# Fitting a nanobody to a helical face of shikimate kinase

A shallow protein surface poses a chemical problem: with no deep pocket to fill, a binder must shed water from several small nonpolar patches while accommodating the charges beside them. On shikimate kinase from Trichococcus, the site is a largely helical face where isoleucines, alanines and a tyrosine lie next to a cluster of glutamates. The binder is a 112-residue nanobody.

Target sequence: MGKNIILIGLPGAGKTTLGKLLSNITGFRFIDSDAFIEEKTGKSITDLFQIGEDYFRSIESDAYKEIADFEDTIVSTGGGVVKRSENIVVLKKSGIVYYIDRAVEDITHDIEVSHRPLLKDGLERIYALKAERESLYQEAADFVVKNDKPLEELAAEIIARHYGAGKEGPAHDNPQ

Starting nanobody: EVQLVESGGGLVQAGGSLRLSCVASGITLGNFIHAWYRQPPGNERDWVATIFNDIIVSADSVKGRFTVSRDNAKNTLYLQMNSLEPEDTATYYCWDYRRNIWGQGTLVTVSS

Here is the predicted structure of the unmutated complex.
């Protein structure tokens, strides 16, 4: 009871799909942070970025402050959540952070299986994001969960770590 | 009364095997989420392995050595522990997710 489940990782890491499954299992509310921002502002993420990246990041940080006040919530964060360390500090006040680590090769493989052309810039962007952000994701995470197995196995691991971190045997208190 | 009771712990030499049992009473375990945790002496409780319906997931430290299983006819969760190492010394607990209940624990000591 209580602590939020915060999912971080690259675009295509499976955060939203995993978050919805976790919501069904736990009964927790599911929030996609980008959808939350769009509802709050009345503008698309694309429109906000056109004003400026720093402008978007400020709005994003304000949204994470609001989200951090929720209880019993699963949050699928934007891939850039780690670009401002205060986002992680704020989210950890009420949540446990799980880095969903999916190999770039698996992300690009899903694109190829869909028979969509893979643009050179898109592939290079995914590798660049990994290189740029890997140490940030690792530093931010309370737990690293490798997405190299079926979705139900990921959900089971997260649930086990989430309740194990906050619960002990009889006569034990929750960690503070 | 609802409870989980672990048994099968004890002293074992490194390289040996043990099978832990967790018998549920007052409830039916069913097929949902059940797990094993362990608490080494003087340390925090760690996750060991989970069974979710028929899916089994294990912590990296025990992967390939420990296997969780469930026998619904006996209302019992099992942990098969092979190739035991001194670092596996801990009190082992079973857990039922749906009711968020824990057993009392069974001590496993692995000697070198």
């Amino acid at each position: 009871m209580g602590k939020n489940i915060i999912l971080i990782g690259l675009p295509g890491a499976g955060k939203t799909t995993l978050g919805k499954l976790l919501s069904n299992i736990t009964g927790f509310r599911f929030i996609d942070s980008d959808a939350f921002i769009e509802e709050k502002t009345g503008k698309s993420i694309t429109d906000l970025f056109q004003i400026g990246e720093d402008y978007f990041r400020s709005i994003e940080s304000d949204a994470y402050k609001e989200i951090a006040d929720f209880e019993d919530t699963i949050v699928s964060t934007g891939g850039g959540v780690v670009k401002r360390s205060e986002n992680i500090v704020v989210l950890k006040k009420s949540g446990i952070v799980y880095y969903i680590d999916r190999a770039v090769e698996d992300i690009t493989h899903d694109i190829e299986v869909s028979h969509r052309p893979l643009l050179k810039d898109g592939l290079e962007r995914i590798y660049a994001l990994k290189a740029e952000r890997e140490s940030l994701y690792q530093e931010a995470a309370d737990f690293v969960v490798k997405n190299d197995k079926p979705l139900e196995e990921l959900a089971a691991e997260i649930i086990a770590r989430h309740y194990g971190a906050g619960k002990e045997g009889p006569a034990h208190d929750n960690p503070q | 009364e609802v409870q989980l009771v672990e048994s099968g712990g004890g002293l074992v030499q490194a390289g040996g095997s043990l099978r832990l049992s967790c018998v549920a009473s007052g409830i039916t375990l069913g097929n949902f989420i059940h797990a094993w945790y362990r608490q080494p002496p003087g340390n925090e409780r760690d996750w060991v392995a989970t069974i979710f319906n028929d899916i089994i997931v294990s912590a990296d430290s025990v992967k390939g050595r420990f296997t969780v299983s469930r026998d619904n006819a006996k209302n019992t969760l099992y942990l098969q522990m092979n190739s035991l190492e001194p670092e596996d010394t801990a009190t082992y607990y079973c857990w039922d997710y749906r009711r968020n209940i824990w057993g009392q624990g069974t001590l496993v000591t692995v000697s070198s």

Residues are numbered sequentially along each chain, not by an antibody convention. All structures and binding changes here are a model's predictions, not experimental observations.

At the start, the nanobody's three binding loops (CDRs) and its framework all reach the target. In CDR1, Phe32 meets target Ile25 and Ile33 meets target Ile159. CDR2 covers target Ile25, Glu152, Glu153 and Ala156, while CDR3 lies over target Ile159 and Tyr163. Framework Tyr37 and Trp47 sit around target Ala160. Each mutant is compared with the template, the best design up to that point, and mutations always refer to the nanobody.

## Trp95Phe

Trp95Phe in CDR3 is predicted to be strongly deleterious. Trp95 rests against target Tyr163, whereas the model cannot place the mutant reliably. Phenylalanine is still aromatic, but it may not reproduce the fit of the broader indole ring. The template is unchanged.

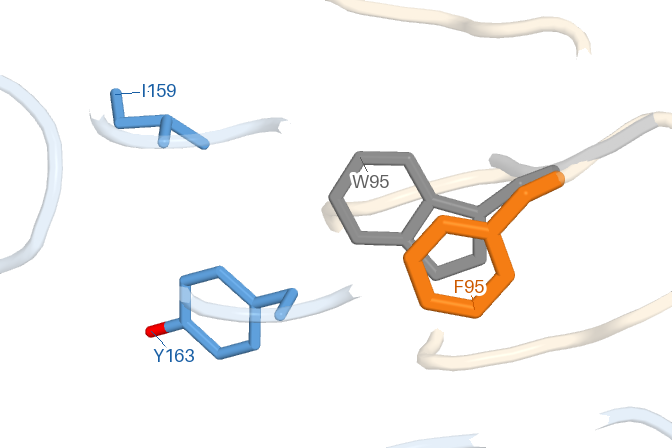
Trp95Phe overlaid on the template's pose near target Ile159 and Tyr163, with the old side chain gray, the new one orange and target residues blue. Here and below, any dashes link polar atoms that lie close in one sampled model; the text goes by what most predictions agree on, which may be fewer bonds.

## Ile33Thr

With Ile33Thr in CDR1, the modelled interface deteriorates sharply. The template's isoleucine contacts target Ile159, and the mutant has no dependable docking geometry. Threonine is shorter and brings a hydroxyl to a hydrocarbon contact, probably a poor exchange. The mutation is dropped.

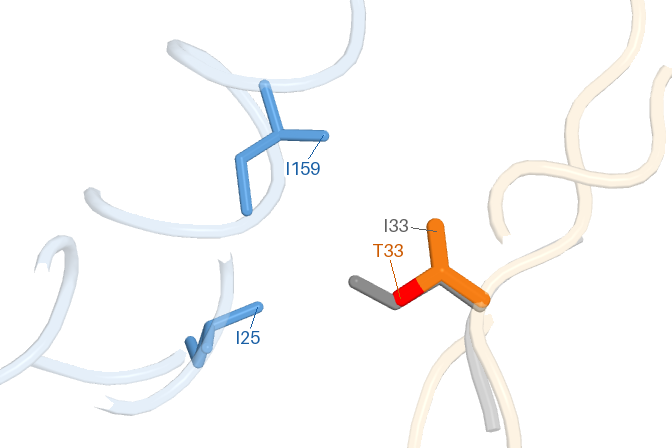
Ile33Thr overlaid on the template's pose, with target Ile25 and Ile159.

## Tyr97Arg

Tyr97Arg in CDR3 makes a far poorer predicted binder. The tyrosine lies across target Ile159 and Tyr163; with arginine, the arrangement of the complex becomes uncertain. A flexible, charged side chain seems ill suited to this largely nonpolar patch, and Tyr97 stays.

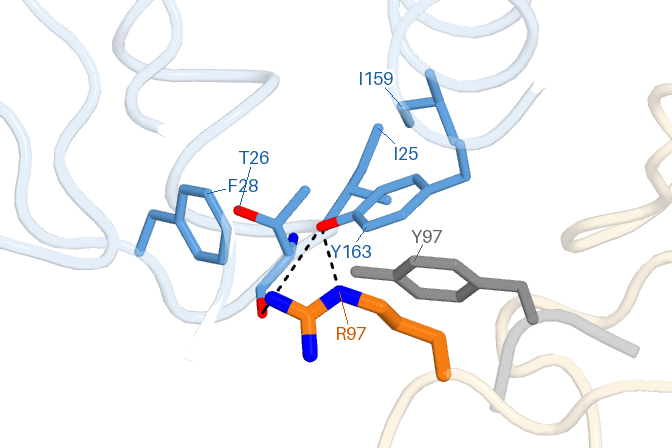
Tyr97Arg beside target Ile25, Thr26, Phe28, Ile159 and Tyr163.

## Val57Leu/Asn100Ile

The Val57Leu/Asn100Ile mutant is much less likely to bind, by the model. Val57 in CDR2 touches target Glu153, while Asn100 in CDR3 has no consistent partner. No reliable complex emerges. Leucine might crowd the target helix, but either mutation could be responsible, and neither is kept.

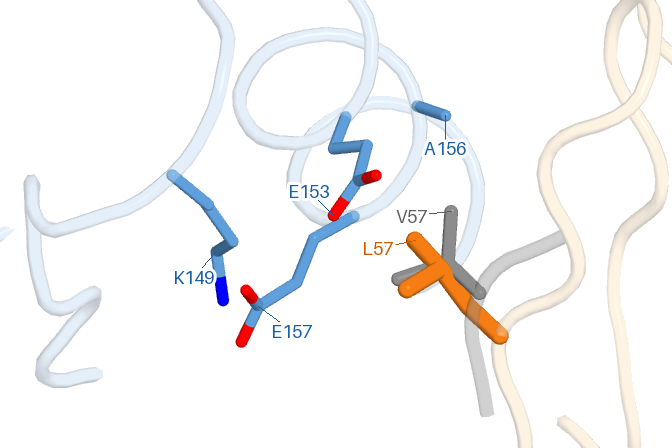
Val57Leu near target Lys149, Glu153, Ala156 and Glu157.

## Val57Lys/Asn100Gln

Val57Lys/Asn100Gln is predicted to diminish binding greatly. Lysine could in principle turn the valine's contact with target Glu153 into a salt bridge, and glutamine only lengthens an unengaged side chain. Yet the model finds no convincing placement, so the template stands. An opposite charge nearby does not guarantee a useful ion pair.

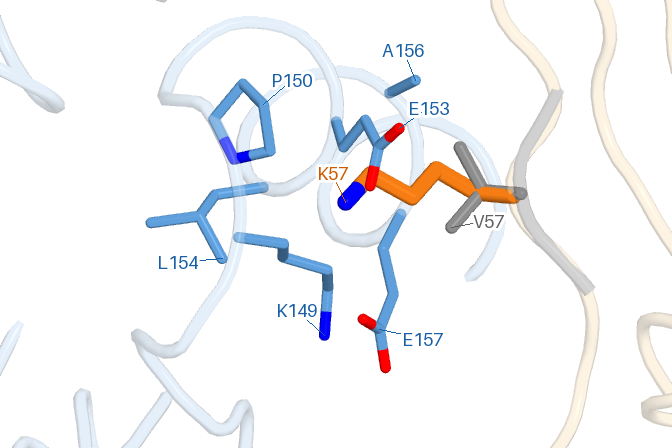
Val57Lys overlaid on the template's pose, near target Lys149, Glu153, Ala156 and Glu157.

## Tyr97Ile

Tyr97Ile is predicted to be deleterious. The ring that covers target Ile159 and Tyr163 gives way to a branched aliphatic group, and the mutant's position is unresolved. Hydrophobicity alone appears insufficient here, perhaps because a flat ring spans the two residues better. Tyrosine is retained.

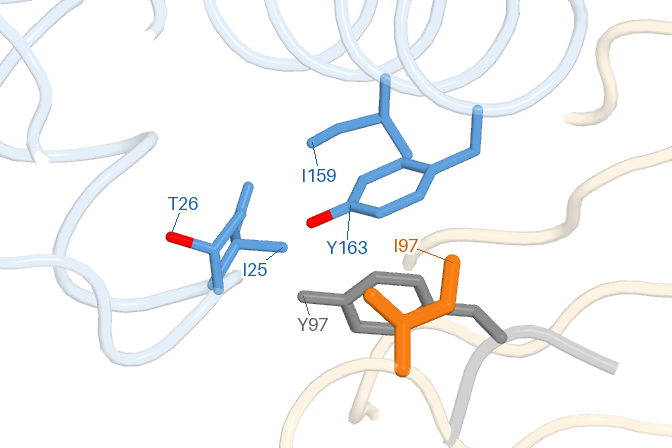
Tyr97Ile with target Ile25, Thr26, Ile159 and Tyr163.

## Thr50Phe

The modelled interface deteriorates severely with Thr50Phe in CDR2. Thr50 only grazes target Ala156 and Ala160, and the mutant cannot be docked with confidence. Such light contact may look like room to grow, but the gap is probably too narrow for a ring. Threonine stays.

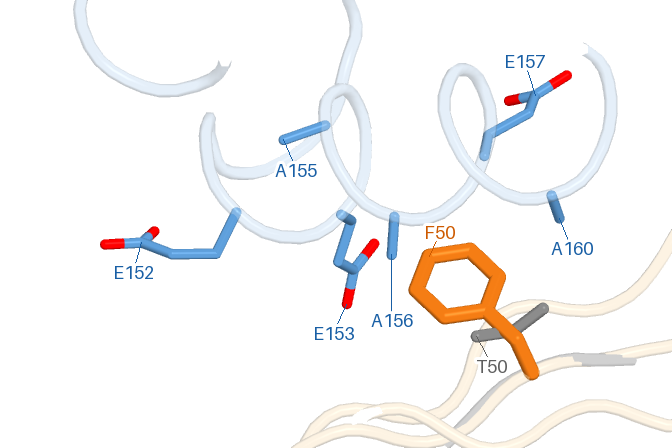
Thr50Phe overlaid on the template's pose, near target Glu153, Ala156, Glu157 and Ala160.

## Phe52Asn/Tyr97Ile

Phe52Asn/Tyr97Ile is a poorer predicted binder than the template. It removes the CDR2 ring that meets target Ile25 and Ala156 along with the CDR3 ring on target Ile159 and Tyr163, leaving no trustworthy pose. Tyr97Ile is unfavorable by itself, so this says little about asparagine. Both mutations are discarded.

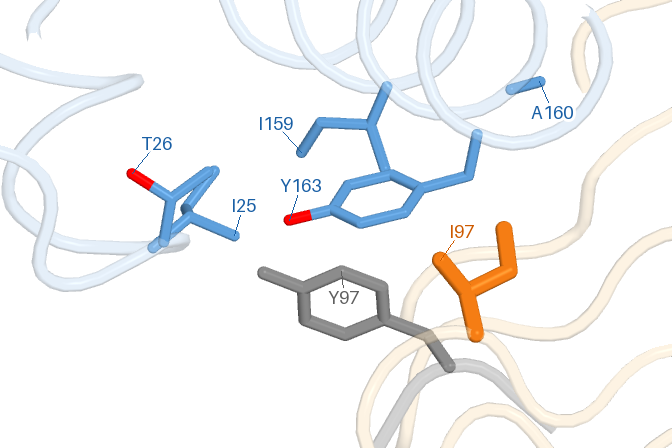
Tyr97Ile from the double mutant, overlaid on the template's pose near target Ile25, Ile159 and Tyr163.

## Phe52Trp

Phe52Trp is predicted to boost binding greatly. Phenylalanine contacts target Ile25 and Ala156; tryptophan keeps Ile25 and reaches Glu152 in place of Ala156. The larger ring plausibly bridges the two target helices better, covering the isoleucine and the nonpolar stem of the glutamate. Although the nanobody's Phe32 loses its own contact with target Ile25, this mutant becomes the template.

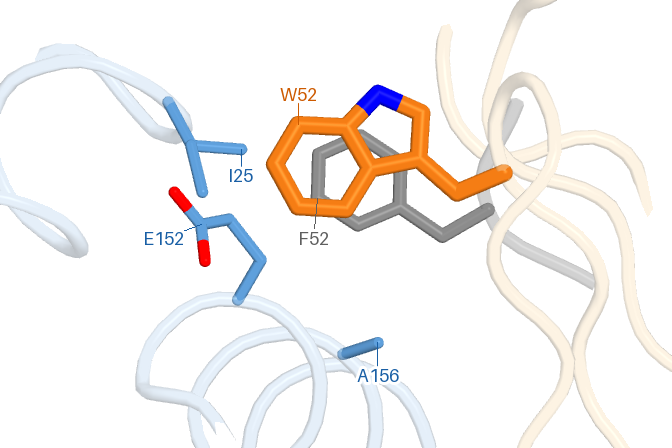
Phe52Trp among target Ile25, Glu152 and Ala156.

## Tyr97Phe/Arg99Asn

The modelled interface improves with Tyr97Phe/Arg99Asn in CDR3. In the current template, Tyr97 hydrogen-bonds to the backbone of target Ile25 and contacts that residue, Ile159 and Tyr163. Phenylalanine gives up the hydrogen bond but keeps the other contacts and adds target Thr26. Asn99 brushes target Pro175, where arginine had no lasting partner.

Elsewhere, the nanobody's Arg45 gains a hydrogen bond to the backbone of target Glu168, Tyr93 meets target Pro170, and Trp95 reaches target Ile159. This suggests a wider settling of the interface, which cannot be credited to either mutation alone. Both are carried forward.

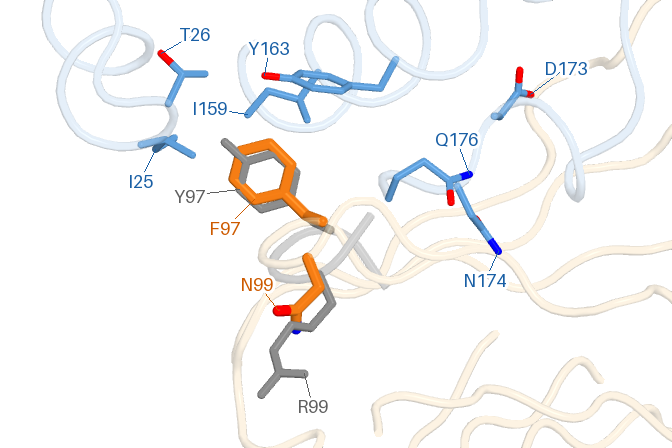
Tyr97Phe/Arg99Asn with target Ile25, Thr26, Ile159, Tyr163 and Asn174.

## Asn100Leu

Asn100Leu in CDR3 is predicted to be neutral. Asparagine now skims target Tyr163 and the tail from Asp173 to Pro175, and leucine makes firmer contact with Tyr163 and Pro175. Contact with a probably mobile chain end may be worth little. The template keeps Asn100.

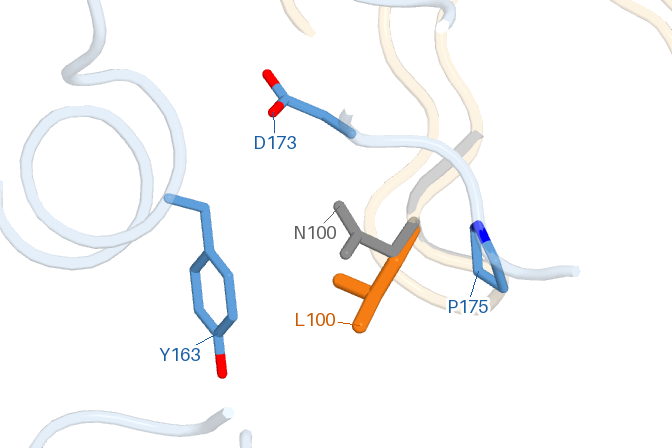
Asn100Leu near target Tyr163, Asp173 and Pro175.

## Ile56Val/Ile101Tyr

Ile56Val/Ile101Tyr leaves predicted binding essentially unchanged. In CDR2, valine loses the isoleucine's faint contact with target Glu153. In CDR3, position 101 shifts from target Pro175 to Asn174, and framework Arg45 loses its hydrogen bond to target Glu168. These contacts seem peripheral, though opposing effects could cancel. Neither mutation is adopted.

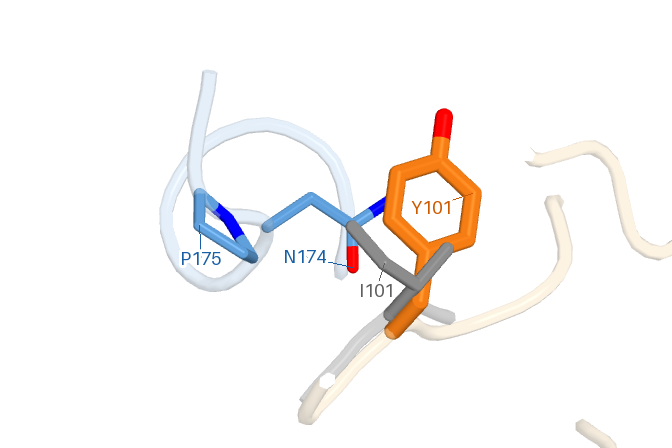
Ile101Tyr beside target Asn174 and Pro175.

## Ile33Met

Ile33Met is predicted to be beneficial. In this template, the CDR1 isoleucine only just reaches target Ile25 and Ile159, whereas methionine sits firmly against target Ala156 and Ile159. A longer, flexible nonpolar chain apparently fills this space better, consistent with the poor showing of short, polar threonine. The nanobody's Trp95 loses contact with target Ile159, but the mutant takes over as the template.

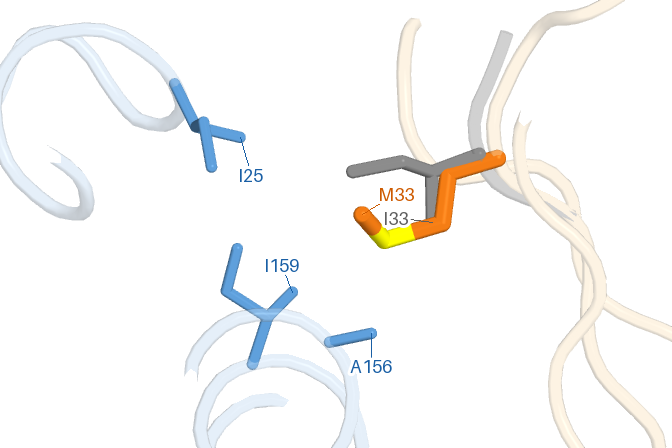
Ile33Met with target Ile25, Ala156 and Ile159.

## Thr50Trp/Val57Gln

By the model, Thr50Trp/Val57Gln is far less likely to bind. Both original CDR2 residues lie lightly on the target helix, Thr50 by Ala156 and Ala160, and Val57 by Glu153, Ala156 and Glu157. The mutant has no well-defined pose. Crowding at position 50 would fit the Thr50Phe result, although glutamine may contribute. The template is kept.

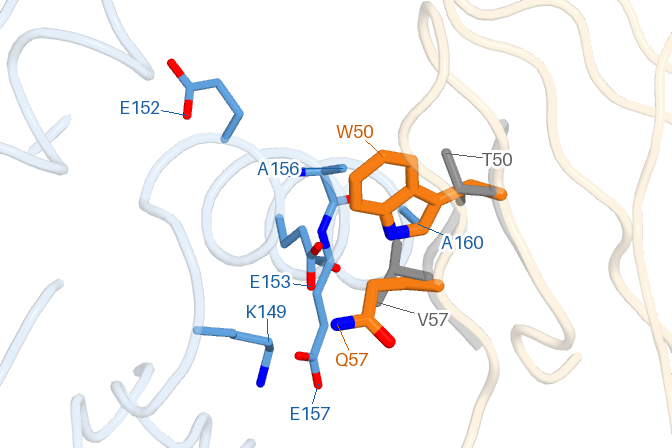
Thr50Trp/Val57Gln overlaid on the template's pose, near target Glu153, Ala156, Glu157 and Ala160.

## Met33Ile/Trp52Ile

Met33Ile/Trp52Ile gives a much poorer predicted binder. It replaces the methionine on target Ala156 and Ile159 and the indole on target Ile25 and Glu152, and the docking becomes uncertain. Earlier templates accommodate Ile33, so losing the large ring probably adds to the cost of that reversion. Met33 and Trp52 remain.

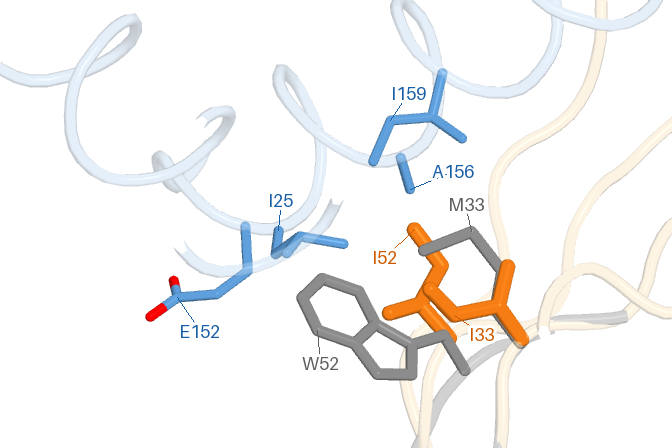
Met33Ile/Trp52Ile overlaid on the template's pose, with target Ile25, Glu152, Ala156 and Ile159.

## Asn53Ser

Asn53Ser in CDR2 has a neutral predicted effect. Neither side chain makes persistent contact with the target, so exchanging one small polar group for another presumably matters little. Asparagine is left in place.

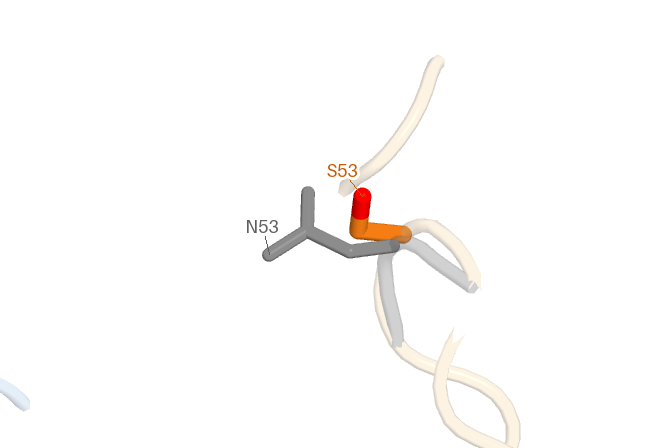
Asn53Ser, with no target residue close enough to be drawn.

## Trp95Ala/Phe97Trp

Trp95Ala/Phe97Trp in CDR3 is predicted to diminish binding. Ala95 still touches target Tyr163, and Trp97 retains target Thr26, Ile159 and Tyr163 but loses Ile25. Target Tyr163 also gains a contact with the nanobody's Tyr37 and hydrogen bonds with its Asn100 and Trp102. These additions may not repay the surface lost at position 95 and on target Ile25, but the two mutations cannot be separated. The template is unchanged.

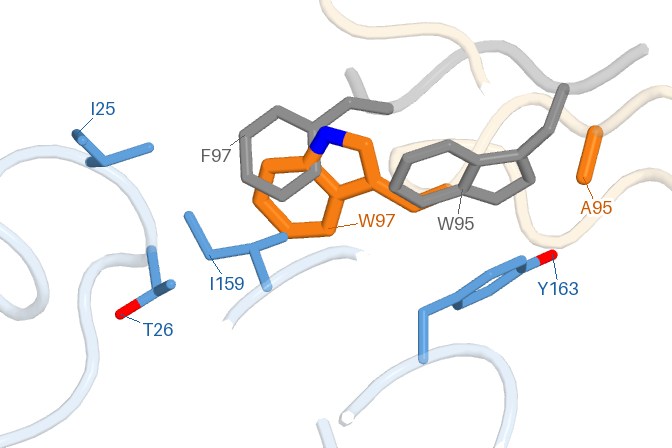
Trp95Ala/Phe97Trp with target Ile25, Thr26, Ile159 and Tyr163.

## The design with Ile33Met/Phe52Trp/Tyr97Phe/Arg99Asn

The best design overall carries these four mutations. It is a far better predicted binder than the starting nanobody, and its interface is modelled with confidence.

Final nanobody: EVQLVESGGGLVQAGGSLRLSCVASGITLGNFMHAWYRQPPGNERDWVATIWNDIIVSADSVKGRFTVSRDNAKNTLYLQMNSLEPEDTATYYCWDFRNNIWGQGTLVTVSS

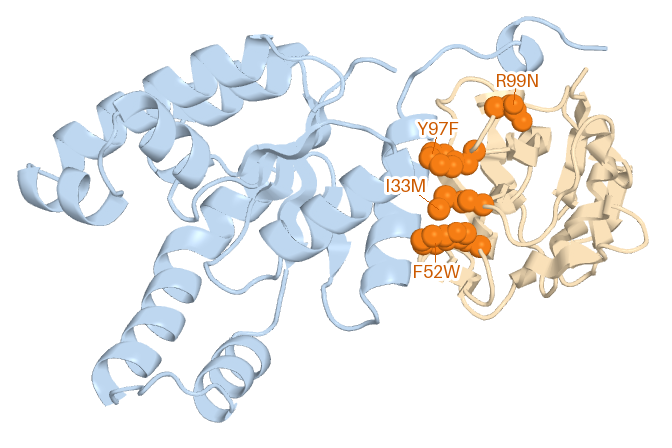
The whole final complex, with the target pale blue, the nanobody pale orange and the side chains that differ from the start as orange spheres.

## What this target wants from a binder

The predictions favor close nonpolar coverage of target Ile25, Ala156, Ile159 and Tyr163. On the nanobody, that means a broad tryptophan at position 52, bridging target Ile25 and Glu152, and a flexible methionine at 33, reaching target Ala156 and Ile159. Position 97 suits a six-membered aromatic ring, with phenylalanine, introduced alongside Asn99, in the best design. Position 95 does best with tryptophan against target Tyr163.

Other nanobody residues complete the interface, though they are never varied. Tyr37 hydrogen-bonds to the backbone of target Ala160, Trp47 lies over target Glu157, Ala160 and Arg161, Ile55 meets target Glu152 and Glu153, and Trp102 covers target Gly164 and Pro170.

The predictions argue against a short polar residue at 33, a charged or aliphatic one at 97, a smaller side chain at 95 and a bulky ring at 50. Valine is the safest choice at 57, although its replacements appear only in double mutants. The changes at 53 and 56, and those reaching the target's tail from 100 and 101, bring no predicted gain. What the model favors most is a well-fitted set of nonpolar side chains across the two helices.